Scientist: The target is a Cupin 2 conserved barrel domain protein from Eubacteriales.

Target sequence: MSIDKWTKVNNELIGENADMFIISSENITVSKFEFRETIDLSTHSHKNEQTTIVVEGEMTIKFGTIEKKMSAGDACIIPANVPHCAKISKVPFKSYDIFHPIREDFTNKIGK

Starting nanobody, numbered sequentially: EVQLVESGGGLVQAGGSLRLSCVASGIGSSLDYMAWYRQPPGNERDWVATIYDDDPYYADSVKGRFTVSRDNAKNTLYLQMNSLEPEDTATYYCWDARNHIWGQGTLVTVSS

This is the structural model for those sequences.
Amino acid sequence: MSIDKWTKVNNELIGENADMFIISSENITVSKFEFRETIDLSTHSHKNEQTTIVVEGEMTIKFGTIEKKMSAGDACIIPANVPHCAKISKVPFKSYDIFHPIREDFTNKIGK
Amino acid sequence: EVQLVESGGGLVQAGGSLRLSCVASGIGSSLDYMAWYRQPPGNERDWVATIYDDDPYYADSVKGRFTVSRDNAKNTLYLQMNSLEPEDTATYYCWDARNHIWGQGTLVTVSS
């Protein structure tokens, strides 16, 4: 089994002081995020269920009445279609987002 | 093994109301992550509403007209549909995200 490679993609939601990388397969997309500055990430939604895993730094994620402050080792499920926002409050911040089904909007950015 | 059975669909005139039920069997857990989807004739399945933990979420097209709720004592998820429009015509499906199962659907037809 070979090692799969991360592909850097642009995402307007994260601004210029962060990097986003993806690996995508038939059923899931994984995004890796690296933030160098604190930022408020605006509310958005997508059909994909999202699991966010924090590796380094801190964020607060909000949806509905749920507000969760997350640091290294913490994970949160964001249900499909649910509007959510986040605040990156401690940097450097690193996380993974896992999506099902695949984020076609992200994969369509490959090579662009 | 978990099974979901929807009921309560039927023919209704525009402006009318229906209450759909989804009875879950074969589980001993709460209905903490459940959703309603609908499939209009000849179209793909669209998200309608989600209940996650105790918070309901709605697609913009149904906000203010539909209410999702649950009764854990009866292992039942409900969808109250008011002010129905012909565009609400679809087969409505219950989805259990924890167990990754769909019900078989119940048909709602809204006539003008």
């Amino acid at each position: 089994m070979s090692i799969d490679k991360w592909t850097k993609v642009n995402n307007e939601l994260i601004g210029e002081n962060a990097d986003m990388f993806i690996i995508s397969s038939e059923n899931i997309t994984v995004s890796k995020f690296e933030f160098r500055e604190t930022i408020d990430l605006s509310t958005h939604s997508h059909k994909n269920e999202q699991t966010t895993i924090v590796v380094e730094g801190e964020m607060t994620i909000k949806f509905g009445t749920i507000e969760k402050k997350m640091s290294a080792g913490d994970a949160c499920i964001i249900p499909a279609n649910v509007p959510h926002c986040a605040k990156i409050s401690k940097v450097p911040f690193k996380s993974y987002d896992i999506f099902h089904p695949i984020r076609e909007d992200f994969t369509n950015k490959i090579g662009k | 093994e978990v099974q979901l059975v929807e009921s309560g669909g039927g023919l209704v005139q525009a402006g009318g109301s229906l209450r759909l039920s989804c009875v879950a069997s074969g589980i001993g857990s709460s209905l903490d992550y459940m959703a309603w989807y609908r499939q209009p004739p000849g179209n793909e399945r669209d998200w309608v509403a989600t209940i996650y933990d105790d918070d309901p979420y709605y697609a913009d097209s149904v906000k203010g007209r539909f209410t999702v709720s649950r009764d854990n004592a009866k292992n039942t998820l409900y969808l109250q549909m008011n002010s129905l429009e012909p565009e609400d015509t679809a087969t409505y499906y219950c989805w259990d995200a924890r167990n990754h199962i769909w019900g078989q659907g119940t048909l709602v037809t809204v006539s003008s």

All structures and outcomes here are computed predictions, untested by experiment.

What does T50N+D55S+R98N do to the nanobody?

Colleague: It is predicted to destabilize the complex, and the candidate has no reliable placement. In CDR2, D55 originally hydrogen-bonds to target T65, including its backbone, and shorter serine may not reach as well. T50 only grazed target P79 and A80, as CDR3's R98 did target I77.

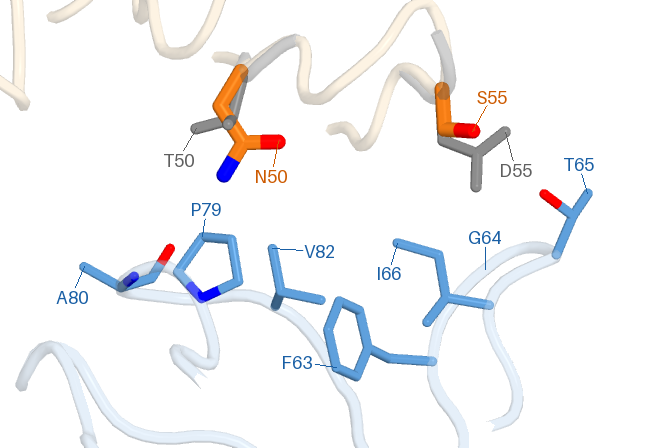
D55S and T50N laid onto the earlier pose near target T65, P79 and A80, with old side chains gray, new ones orange and target residues blue. Throughout, dashed lines are the polar contacts of just the one model drawn; the description keeps to bonds found in a majority of the models.

Scientist: And Y52V+D55S+R98P?

Colleague: That also falls behind the starting design in the prediction, with no dependable pose. CDR2's Y52 lay against target F63, I66 and P79, a hydrophobic patch that valine may be too small to cover. The other changes could contribute too.

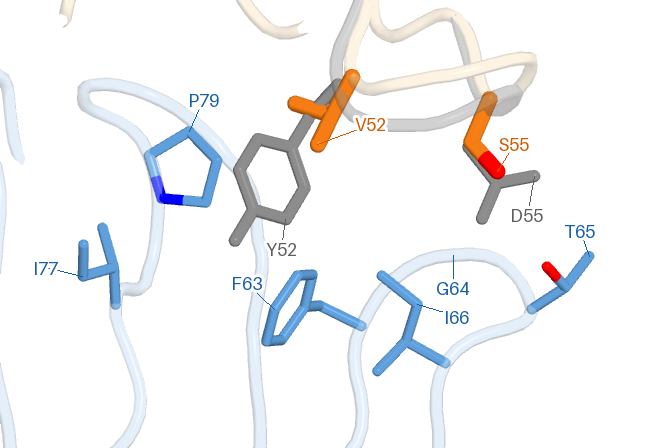
Y52V and D55S laid onto the earlier pose near target F63, T65, I66 and P79.

Scientist: What about D53R+A97G+H100R?

Colleague: It is a better predicted binder and becomes the running best. In CDR3, H100 had no steady partner, whereas the long, positive R100 forms a salt bridge with target E49. That plausibly explains the gain, though it isn't isolated. Positions 53 and 97 make no lasting contact before or after, and binder Y33 loses its hydrogen bond to the target's A80 backbone.

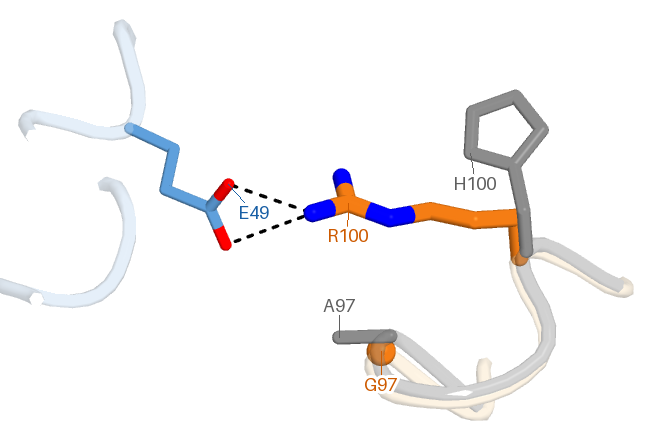
H100R and A97G, shown with target E49.

Scientist: Building on that, D55Y+Y57R?

Colleague: The prediction puts it far behind, without a credible pose. D55 sat against target G64 and hydrogen-bonded to T65, while CDR2's Y57 rested on target G64 and V82. A bulky ring may crowd the first spot, and a charge may suit the second, nonpolar one poorly.

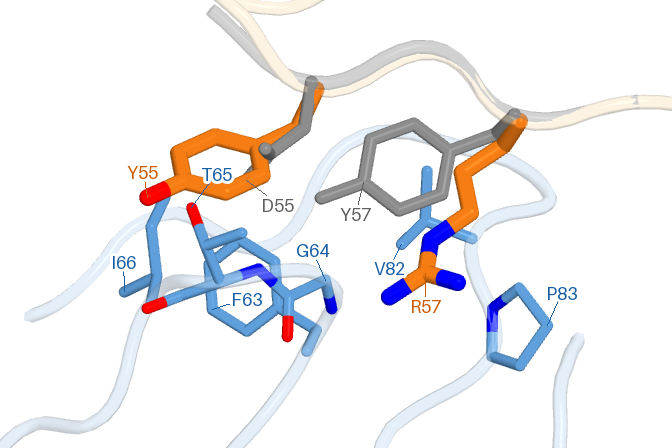
D55Y and Y57R laid onto the earlier pose near target G64, T65 and V82.

Scientist: How does Y33F+T50K+Y57G fare?

Colleague: It is a much poorer predicted binder, with no settled placement. CDR1's Y33 touched target P79 and hydrogen-bonded to E49 through a hydroxyl that phenylalanine lacks. Glycine removes the ring at 57, and lysine adds a long, charged chain where T50 brushed target A80. The effects can't be separated.

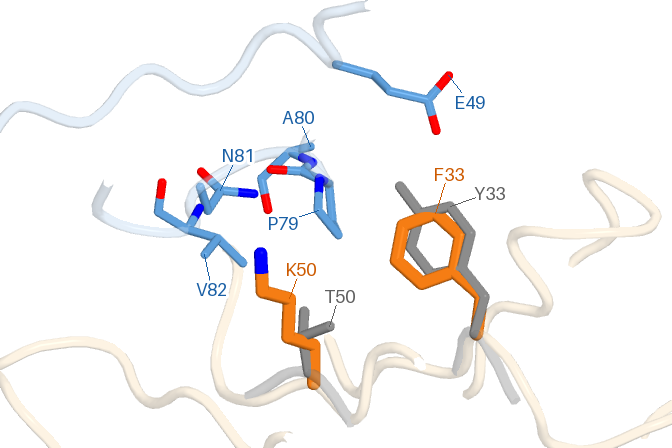
Y33F and T50K laid onto the earlier pose near target E49, P79 and A80.

Scientist: And Y33W alone?

Colleague: This is predicted to stabilize the complex, so it carries forward. Tryptophan gives up the hydrogen bond to target E49 but still lies against E49 and P79, and now reaches I77. The broader nonpolar contact seems to outweigh the lost bond.

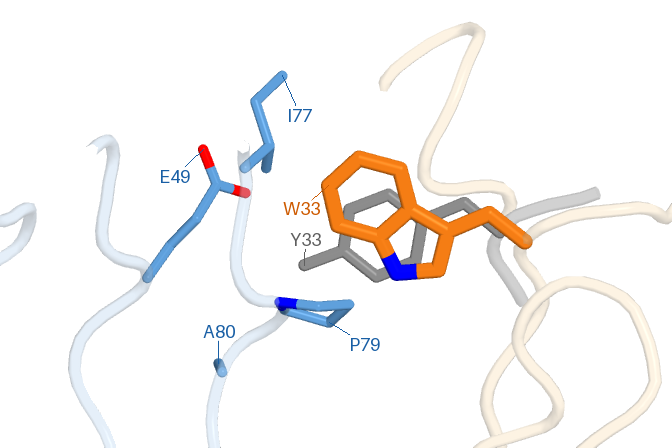
Y33W beside target E49, I77 and P79.

Scientist: What happens with Y57H+R100S?

Colleague: It comes out far behind in the prediction, and its position is uncertain. Serine can't reproduce R100's salt bridge to target E49, and histidine offers target G64 and V82 a smaller, more polar ring. Both could matter.

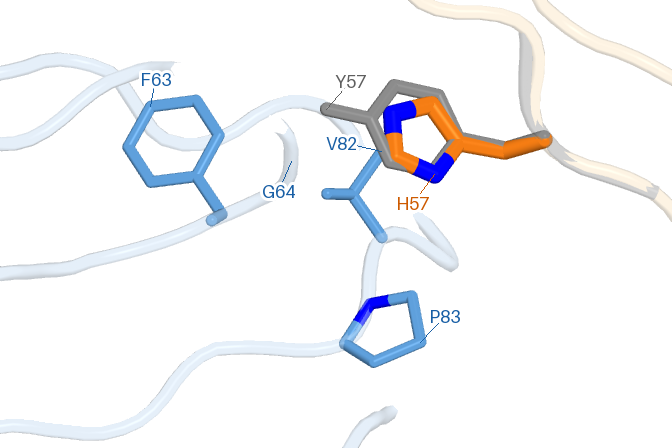
Y57H laid onto the earlier pose near target G64 and V82.

Scientist: And Y52Q+Y57W?

Colleague: The pair is predicted to destabilize the complex greatly, leaving no trustworthy pose. Polar glutamine replaces the ring that covered target F63, I66 and P79, while tryptophan enlarges the one on G64 and V82. This candidate alone can't tell us which is responsible.

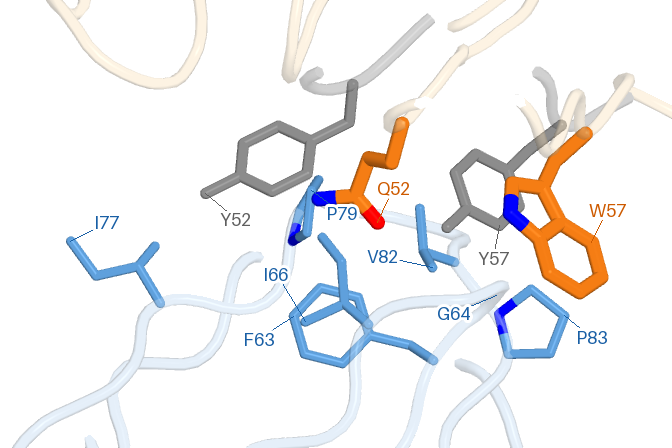
Y57W and Y52Q near target F63, G64, I66, P79 and V82.

Scientist: What about Y52N+D55E?

Colleague: Again a far poorer predicted binder, with no clear placement. Asparagine is small and polar for the hydrophobic patch under Y52. Glutamate keeps D55's charge, but its extra length may misalign the hydrogen bonds to target T65.

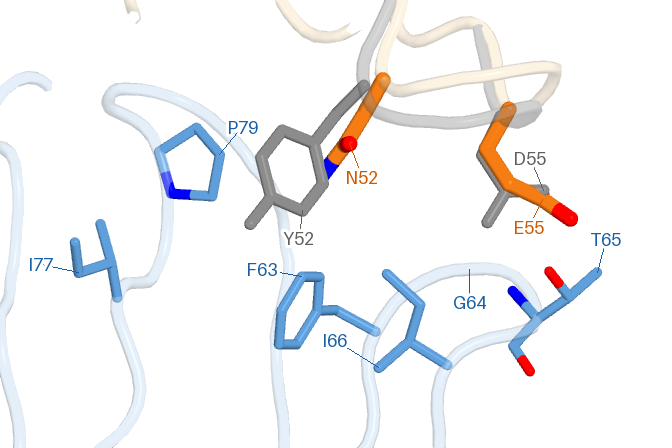
Y52N and D55E laid onto the earlier pose near target F63, T65, I66 and P79.

Scientist: How about D55H+Y57H?

Colleague: It trails the running best in the prediction. H55 still hydrogen-bonds to target T65, but loses the backbone bond and trades G64 for I66. H57 keeps target V82 and swaps G64 for F63. Binder framework residue W47 gains target V82, yet Y52 loses F63 and I66, which may be the greater cost.

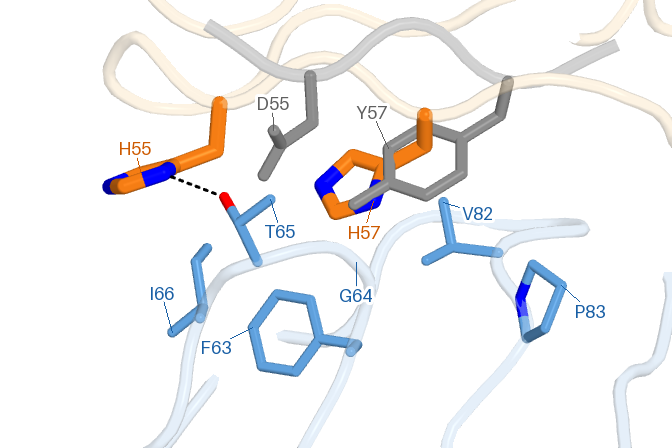
Y57H and D55H near target F63, G64, T65, I66 and V82.

Scientist: And P56T+Y57W?

Colleague: That comes out far ahead in the prediction and becomes the running best. Where Y57 touched target G64 and V82, the larger W57 also covers F63 and P83. Position 56 has no steady contact either way, though replacing proline could relax the loop, so the credit may be shared. It also suggests Y52Q was the trouble when W57 appeared earlier.

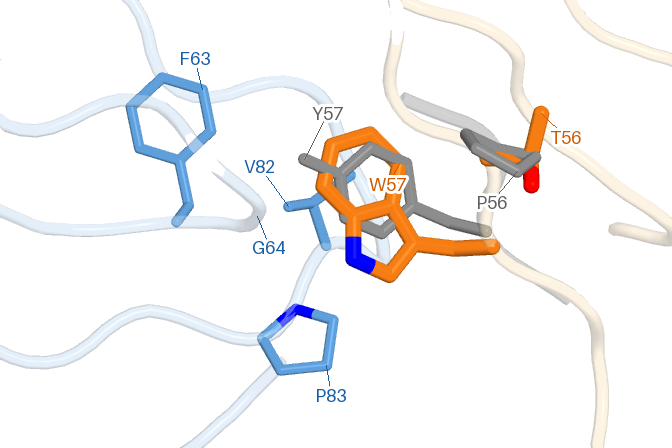
Y57W and P56T beside target F63, G64, V82 and P83.

Scientist: From there, what does D55H do alone?

Colleague: It is predicted to destabilize the complex substantially. H55 keeps aspartate's contacts with target G64 and T65, hydrogen bonds included, and adds I66, so the contacts don't explain the drop. Aspartate's charge or compact shape may matter.

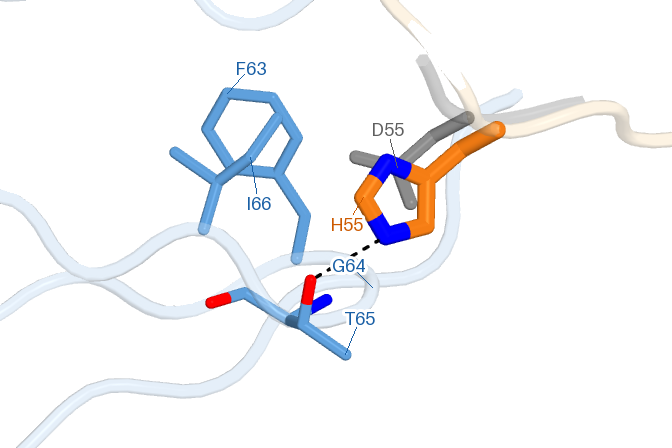
D55H beside target G64, T65 and I66.

Scientist: And W33Y+W57Y+R100H?

Colleague: Restoring those starting residues gives a much poorer predicted binder. Y33 regains its hydrogen bond to target E49 but loses I77, Y57 loses target F63 and P83, and H100 makes no salt bridge. Together, the large rings and the arginine appear important.

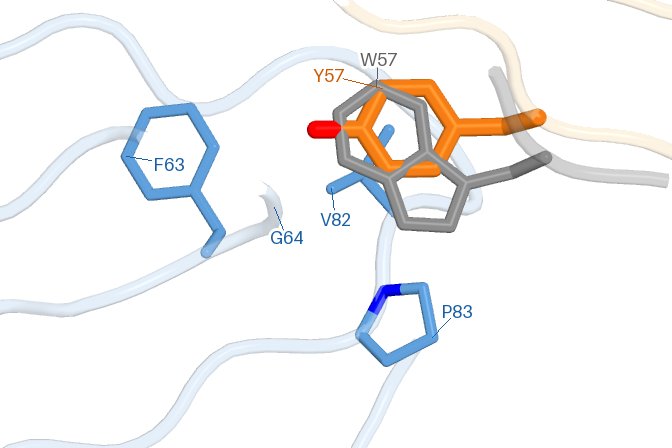
W57Y beside target F63, G64, V82 and P83.

Scientist: What about R53K+D55Q?

Colleague: The prediction places it behind. In the running best, CDR2's R53 now leans on target I66, a contact lysine doesn't hold. Q55 keeps the hydrogen bonds to target T65 but exchanges G64 for I66. The missing negative charge or the extra length could be costly, but neither change is isolated.

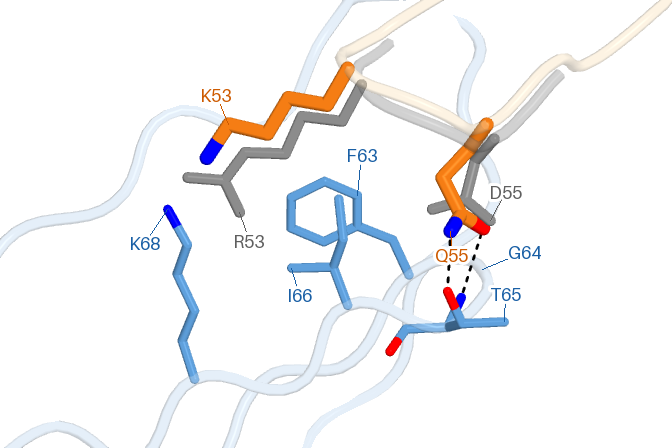
D55Q and R53K near target G64, T65 and I66.

Scientist: And D55S by itself?

Colleague: It is a poorer predicted binder. Serine retains only the hydrogen bond to the target's T65 backbone, losing the other bond and the snug fit against G64 and T65. Binder W57 also slips off target F63, so aspartate may help seat the loop.

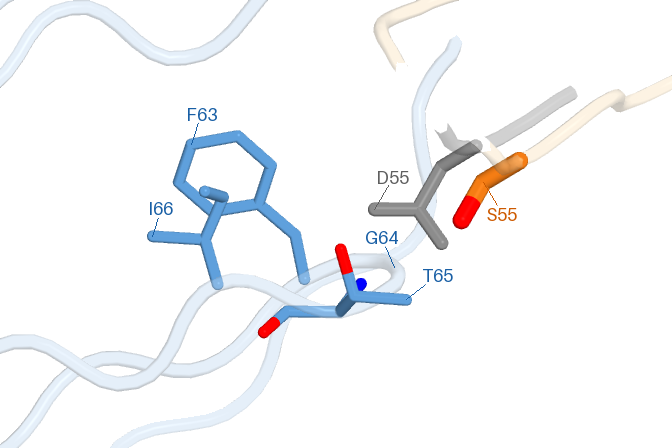
D55S beside target F63, G64 and T65.

Scientist: How does W33V+R53Y+D55I do?

Colleague: It lands far behind in the prediction, with no convincing pose. Valine probably can't span target E49, I77 and P79 as W33 did, and isoleucine's side chain can't hydrogen-bond to target T65. The effect of tyrosine replacing R53 beside target I66 is unclear.

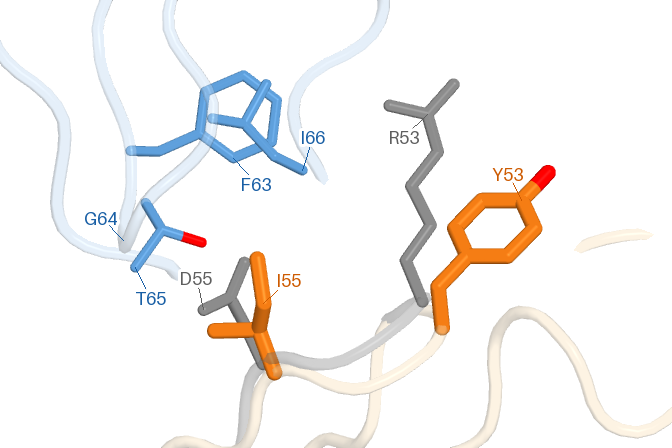
D55I and R53Y laid onto the earlier pose near target G64, T65 and I66.

Scientist: And R53N?

Colleague: It comes out about level in the prediction, so the running best stays. Asparagine only skims target I66, suggesting that arginine's contact there contributes little.

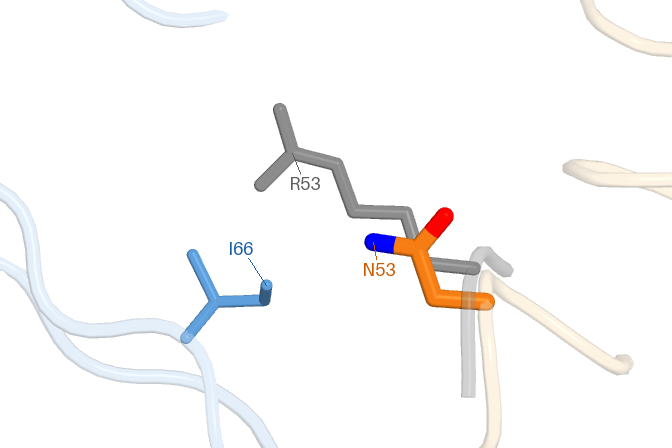
R53N beside target I66.

Scientist: Which design is best overall?

Colleague: The one carrying Y33W+D53R+P56T+Y57W+A97G+H100R, a far better predicted binder than the start, with a confidently modelled interface.

Its sequence is: EVQLVESGGGLVQAGGSLRLSCVASGIGSSLDWMAWYRQPPGNERDWVATIYRDDTWYADSVKGRFTVSRDNAKNTLYLQMNSLEPEDTATYYCWDGRNRIWGQGTLVTVSS

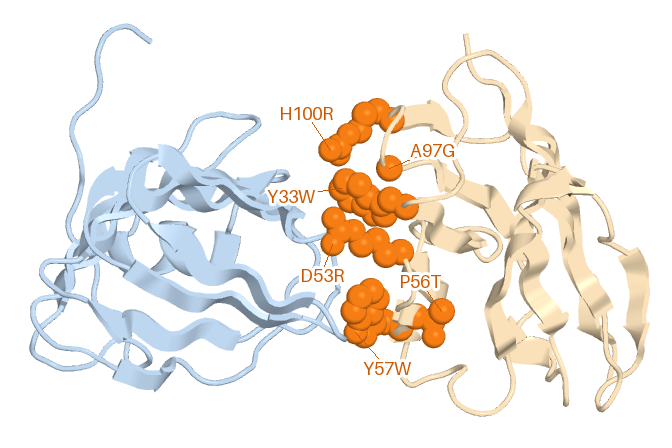
The final complex, with the target pale blue, the binder pale orange and side chains that differ from the start as orange spheres.

Scientist: So what does this target want from a binder?

Colleague: The predictions favor broad aromatic side chains on its largely nonpolar surface: binder W33 over target I77 and P79, Y52 over F63, I66 and P79, and W57 over F63, G64, V82 and P83. They also favor aspartate at 55, hydrogen-bonding to target T65, and arginine at 100, pairing with target E49. Binder W47 rests against target N81 but was never varied, and position 53 tolerates asparagine.

Avoid replacing D55, since histidine and serine each fall behind on their own, even when hydrogen bonds survive. Smaller or more polar residues at 33, 52 and 57, and loss of R100, also look unfavorable, though that evidence comes from combined changes.